The binder covers a helical stretch of its target, a secreted protein, where exposed leucines and an isoleucine lie among arginines and small polar side chains. All structures and binding outcomes here come from a prediction model, not from measurement.

Target sequence: MYGENVRPNTPTPSNTPVPALGTLLVDTSRADRVGEFRGVAGPYWSLRPVGGGAEWEAEPGHVRPAVLIEQLRARTARLNARSRGEVL

Starting minibinder, 69 residues: SPPLVIDTQLKDGNFILTVKHGEDTFRFTVTLKGEILKTETLKGKGDPERLREARAHVKAIMRDLDAAQ

Predicted structure:
Amino acid sequence: MYGENVRPNTPTPSNTPVPALGTLLVDTSRADRVGEFRGVAGPYWSLRPVGGGAEWEAEPGHVRPAVLIEQLRARTARLNARSRGEVL
Amino acid sequence: SPPLVIDTQLKDGNFILTVKHGEDTFRFTVTLKGEILKTETLKGKGDPERLREARAHVKAIMRDLDAAQ
Repeated sequence: MYGENVRPNTPTPSNTPVPALGTLLVDTSRADRVGEFRGVAGPYWSLRPVGGGAEWEAEPGHVRPAVLIEQLRARTARLNARSRGEVL
Repeated sequence: SPPLVIDTQLKDGNFILTVKHGEDTFRFTVTLKGEILKTETLKGKGDPERLREARAHVKAIMRDLDAAQ
């Protein structure tokens, strides 16, 4: 045999596809907080709160897609924030 | 003042969106694909201009939701 098999370390494959930018996700470890996918930050996914604010890092294993009503509520909150006269 | 969505619900397979615009409050029953099935005036005179703007707001939200699918 060969020595390259000495580390049968099977990295836990990240078989969860990285979501498209802006995908609405729920962080179940943060009281089901809803956020937009912003990117990968090392072993974490960076999420942005709906309506703006500081991003937070979520463990991918604690994140699920938002169901349709959660998606609708997030999009209405974003549109309401835009409509409140915030300079864009 | 611009239209504001003040409530969202899912009932019987449809979204129910309540939109306040000025002195008017409208309620829209909307399919998951964005088709408005019903429009109700809950409060105010139901000014046609404000209704048109509220309806456009709902359509924009639903188009954005559909594009994310």

The binder's first strand runs along this surface, with V5 and T8 making backbone hydrogen bonds to target N80 and R73, respectively. From the second strand, F15 rests on a hydrophobic patch formed by target L68, I69 and L72. From the binder's helix, I61 meets target T76 and L79, while D64 forms salt bridges with target R75 and R78. Each step makes swaps in the baseline, the best design so far.

What happens with Q9M in the first strand and F15M in the second? The predicted effect is neutral, and the baseline stays. M9, like glutamine, only grazes the target. M15 keeps target L72 but gives up L68 and I69, while first-strand contacts rearrange, adding backbone hydrogen bonds to target N80 and S83. These gains may offset the losses.

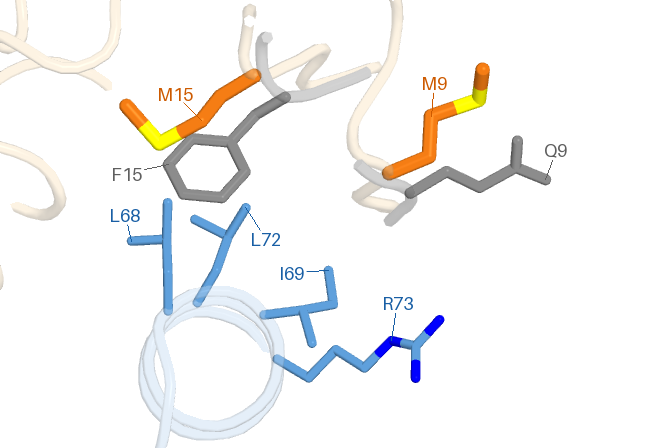
Swaps F15M and Q9M, with old side chains in gray, new ones in orange, and target L68, I69, L72 and R73 in blue. Each close-up shows one of several predicted models, with close polar atoms joined by dashes; a bond that most other predictions lack is treated as absent in the text.

How does the binder fare with D64A and L65K in its helix? Predicted affinity decreases. Alanine cannot make the salt bridges of D64, and lysine puts a positive charge where L65 lay against target Q71 and R75. Either could be costly beside arginines, but the model offers no reliable structure to check.

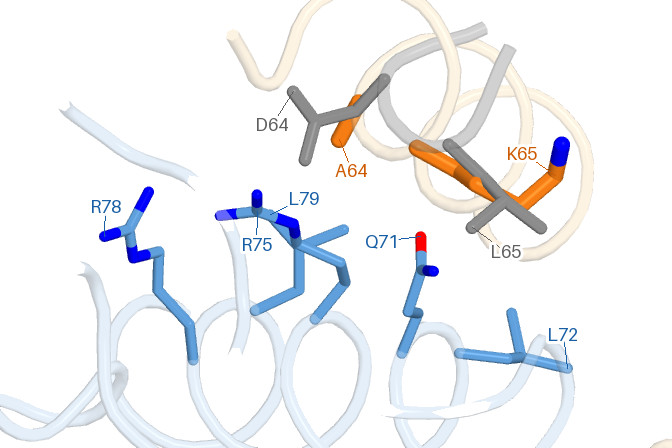
L65K and D64A near target Q71, R75 and R78.

What follows from P2S in the opening loop together with F15Y? This variant scores below the baseline, and its placement is uncertain. Serine replaces a proline that touched target S83, while tyrosine brings a hydroxyl to a ring that faced hydrophobic side chains. The step cannot separate their effects.

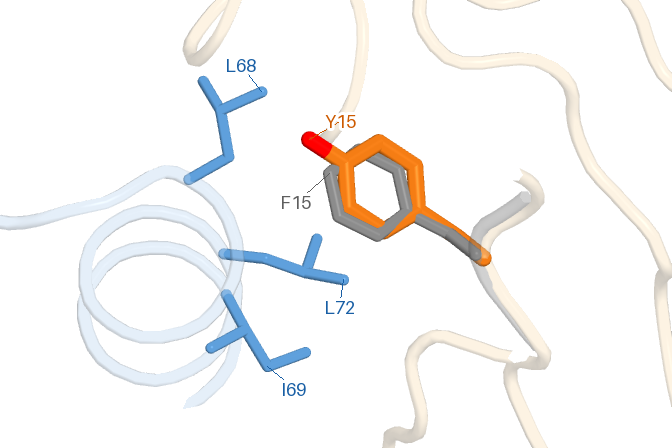
F15Y beside target L68, I69 and L72.

Does lengthening an acidic side chain with D64E matter? Predicted affinity is about unchanged, so the swap is not kept. E64 retains the salt bridge to target R78 but simply leans against R75, and binder P2 and L4 gain contact with target R84. Either acid seems acceptable here.

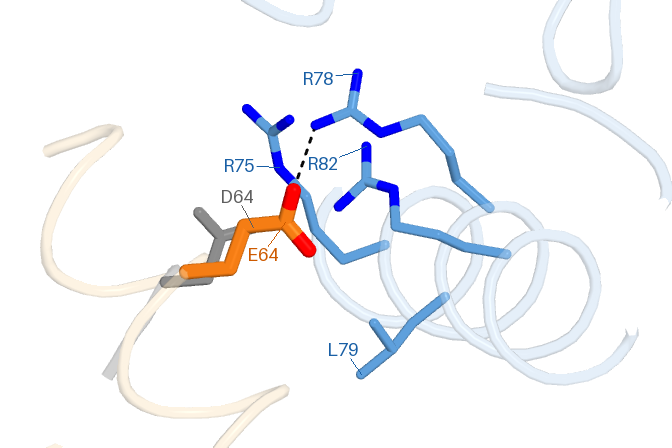
D64E with target R75, R78, L79 and R82.

What do F15I and D64S do together? Their predicted effect is negative. Branched isoleucine may cover the target's hydrophobic patch less well than a flat ring, and serine has no charge to offer the arginines. Both explanations are inferences, since the variant has no dependable modelled complex.

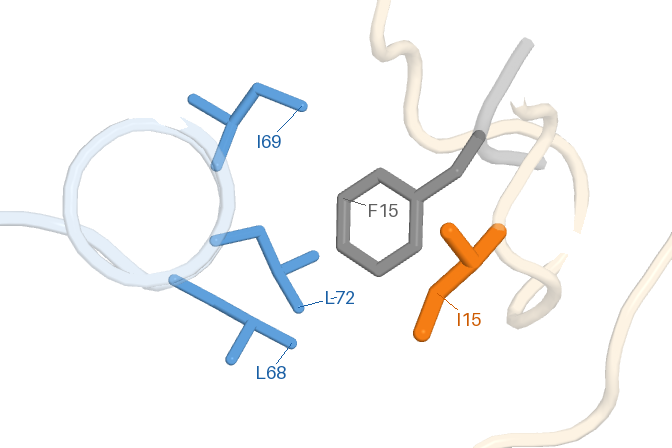
F15I and target residues L68, I69 and L72.

How does F15Y perform when paired with D64H? The pair is inferior by the score, and the model cannot place it with confidence. Histidine is mostly uncharged and would be a poor partner for target R75 and R78. Tyrosine has now appeared in two unfavorable variants, though never alone.

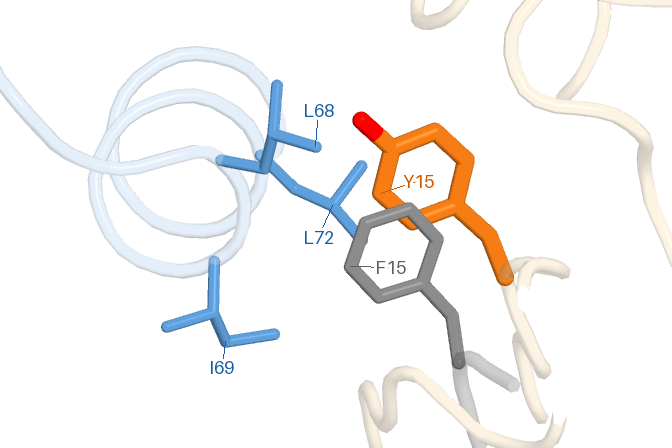
F15Y shown against target L68, I69 and L72.

What is the effect of T8K in the first strand? Predicted affinity decreases, this time from a single swap. T8 sat against target L72 and R73, with a hydrogen bond to R73 in addition to the backbone one. The new arrangement is unresolved, but a long, positive lysine plausibly suits neither the close fit nor the neighboring arginine.

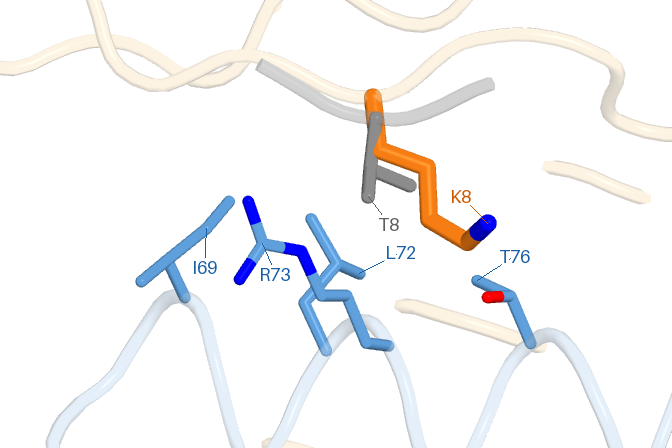
T8K among target I69, L72, R73 and T76.

Where do the helix swaps I61V and D64E leave the design? It scores level with the baseline, which is retained. Although smaller, V61 keeps target T76 and L79 and also reaches L72 and R75, whereas E64 bridges only to target R78. Touching more residues does not necessarily raise predicted affinity.

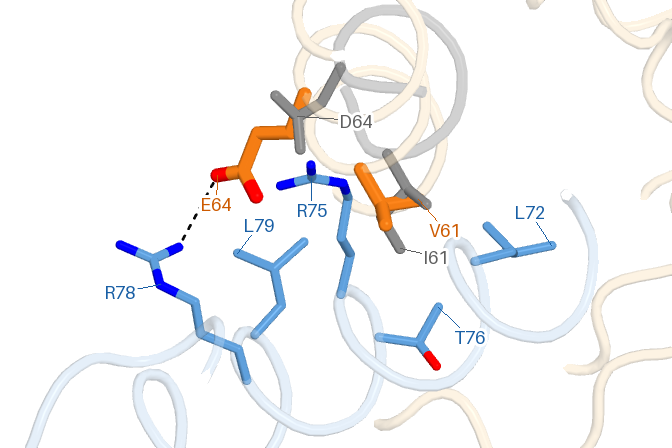
I61V and D64E with target L72, R75, T76, R78 and L79.

What comes of combining the loop swap P3S with F15R? The predicted effect is strongly negative, and no trustworthy complex emerges. P3 only brushed target N80 and S83, whereas F15 covered the hydrophobic patch. Placing a charge on that patch is the likelier cause, although the swaps are not tested separately.

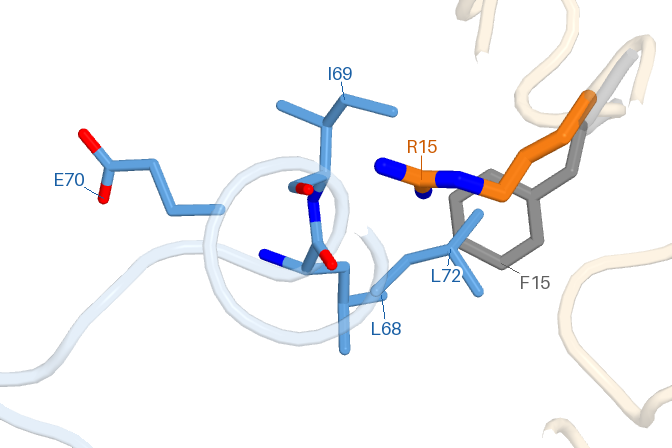
F15R, with the variant laid onto the earlier design's pose, near target L68, I69, E70 and L72.

How do F15V and D64Q compare with the baseline? Together they score below it. Valine offers much less surface to target L68, I69 and L72, and glutamine can form hydrogen bonds but not salt bridges. With the binding geometry unsettled, either loss could be responsible.

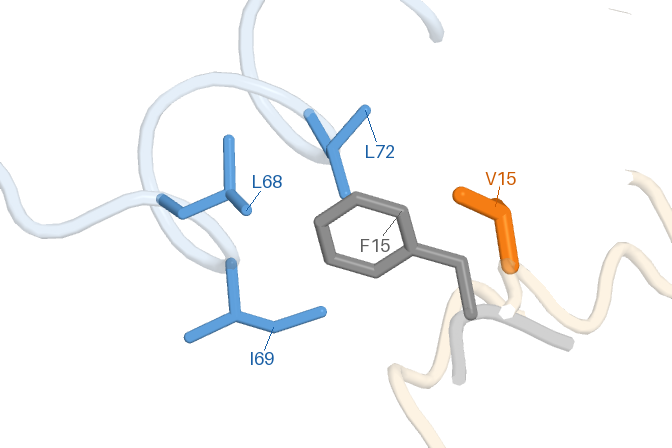
F15V next to target L68, I69 and L72.

What if the strands carry T8A and F15L? The result is inferior by the score, with no clear docking arrangement. Alanine removes the threonine hydroxyl near target R73, and leucine stays hydrophobic but lacks the broad ring. Both may weaken contacts around target L72, which T8 and F15 share.

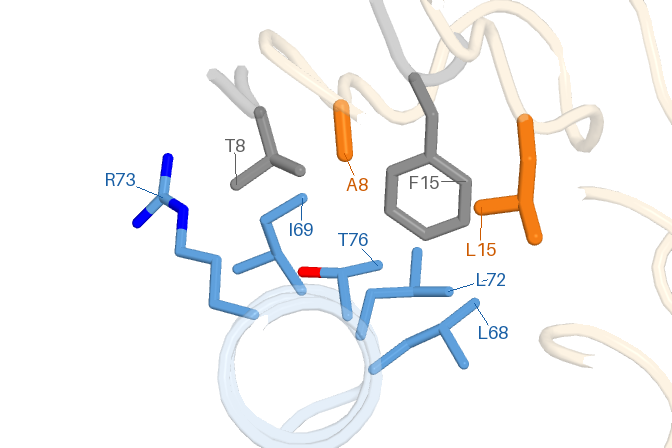
T8A and F15L with target L68, I69, L72, R73 and T76.

What does Q9M do alone? Predicted affinity holds steady, and the starting design remains the baseline. Glutamine and methionine both merely skim target I69 and R73. This suggests that F15M, its earlier companion, is also roughly neutral, perhaps because flexible methionine can adapt to the patch.

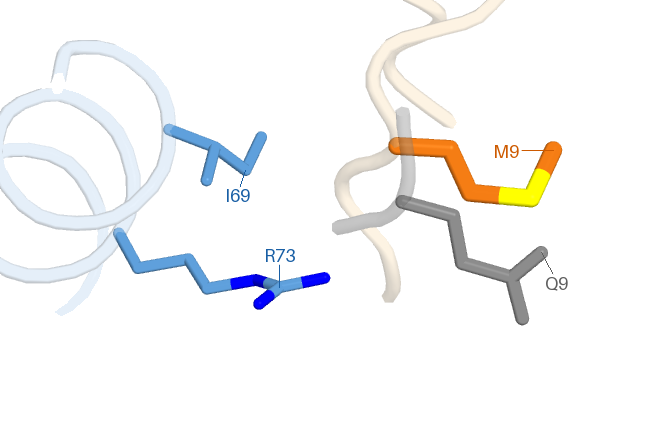
Q9M near target I69 and R73.

How does the design respond to L4M in the first strand? Predicted affinity increases, and this variant becomes the baseline. L4 lay against target N80, and M4 extends to R84 as well, probably helped by its longer side chain. Binder P2 also gains target R84, and binder D64 gains target L79.

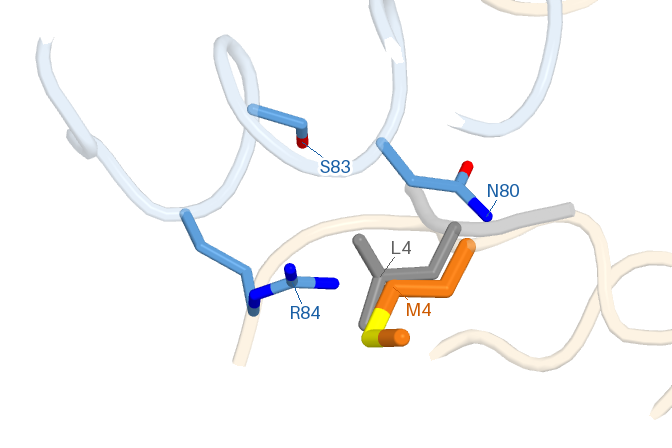
L4M alongside target N80, S83 and R84.

What results from Q9E in the strand and L65F in the helix? The pair scores above the baseline and is carried forward. E9 remains peripheral, just skirting target I69. In the outgoing baseline, L65 contacted target Q71, and F65 adds target L68. Wider hydrophobic coverage is a reasonable explanation, but extra negative charge near an arginine-rich surface may also contribute.

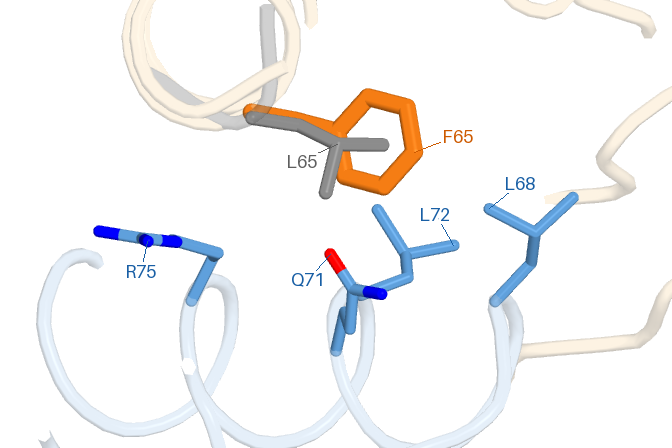
L65F with target L68, Q71, L72 and R75.

What happens when M4L restores leucine and V19A shortens a second-strand side chain? The predicted effect is positive, and both swaps enter the baseline. L4 now touches target N80 and R84 just as M4 did, while position 19 has no lasting target contact before or after. Binder T8 gains target T76, possibly through a shift within the fold, but the contacts do not clearly explain the gain.

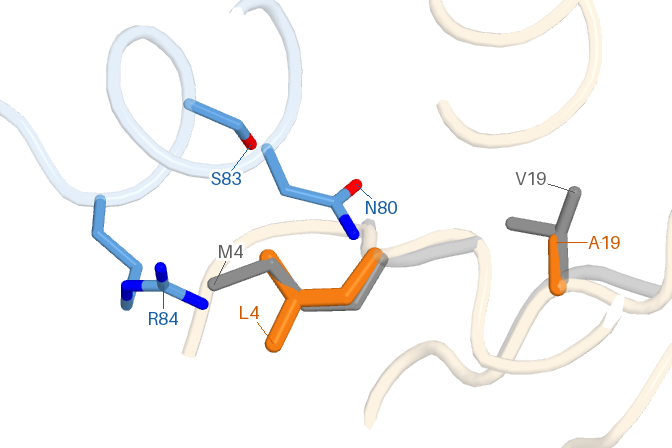
M4L and V19A, with target N80, S83 and R84 drawn.

What does D64A do by itself on this baseline? The score is essentially the same, so D64 stays. Aspartate bridged to target R75 and R78 and pressed against R75 and L79, whereas alanine hardly reaches R75 and L79. Exposed salt bridges can be worth little once the cost of displacing water is paid, which may apply here. This also cautions against blaming position 64 for the earlier paired losses.

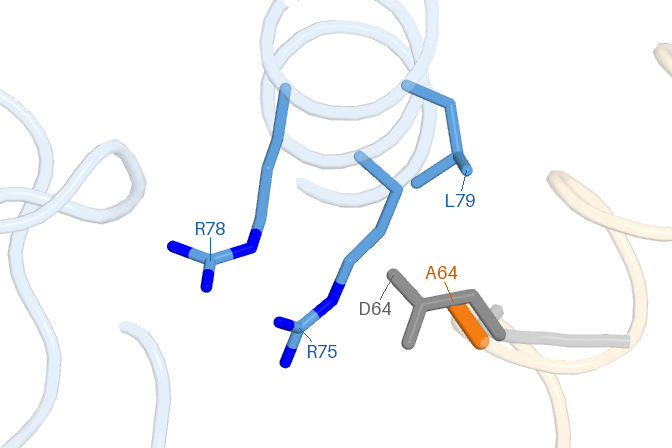
D64A facing target R75, R78 and L79.

How does A60V in the helix turn out? Predicted affinity decreases sharply. A60 made glancing contact with target L79, and V60 has no consistent contact. Farther away, binder P2 loses target S83 and R84, and P3 loses its backbone hydrogen bond to S83, while binder L4 and I6 gain such bonds to target S83 and N80. Valine is bulkier and less suited to helices, so it may shift how the binder sits.

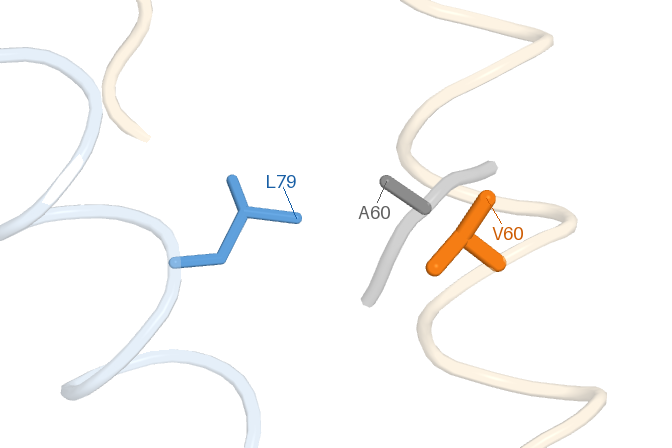
A60V beside target L79.

What if D64A is joined by A68D, one helical turn along? This design is superior by the score and becomes the baseline. Binder A68 scarcely met target R75, but D68 forms a salt bridge with it while A64 rests against the same arginine. Binder T8 and L10 lose contact with target T76 and I69, respectively. Since D64A alone is neutral, the gain points to A68D, at least alongside A64, perhaps because the acid is better placed there.

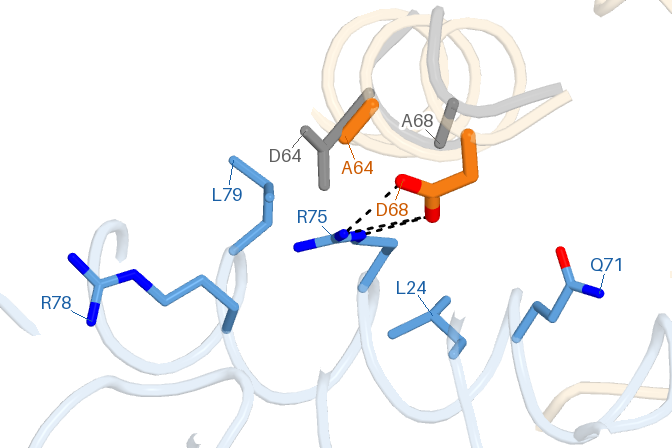
D64A and A68D with target L24, Q71, R75, R78 and L79.

That design is the best overall and scores far above the start. It carries Q9E, V19A, D64A, L65F and A68D, with leucine restored at position 4, and its interface is predicted with confidence.

Final sequence: SPPLVIDTELKDGNFILTAKHGEDTFRFTVTLKGEILKTETLKGKGDPERLREARAHVKAIMRAFDADQ

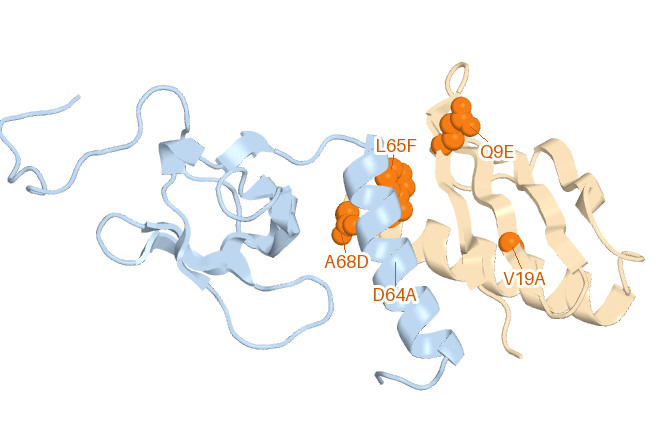
The whole final complex, with the target pale blue, the binder pale orange, and side chains that differ from the start as orange spheres.

The predictions favor a binder that covers target L68, I69 and L72 with hydrophobic side chains, here F15, L17 and F65, with methionine tolerated at 15. Target T76 and L79 suit an aliphatic residue at binder position 61, supported by H57. Along the first strand, the favored design keeps T8 hydrogen bonded to target R73, backbone bonds from V5 and the preceding loop's P3 to target N80 and S83, and leucine or methionine at 4 against target N80 and R84. An acid at binder position 68 pairs with target R75, while the acid at 64 appears dispensable in the later designs.

The predictions argue against lysine at binder position 8 and valine at 60. Less directly, because the evidence comes from paired swaps, they disfavor lysine at 65 and tyrosine, branched aliphatic residues or, above all, arginine at 15.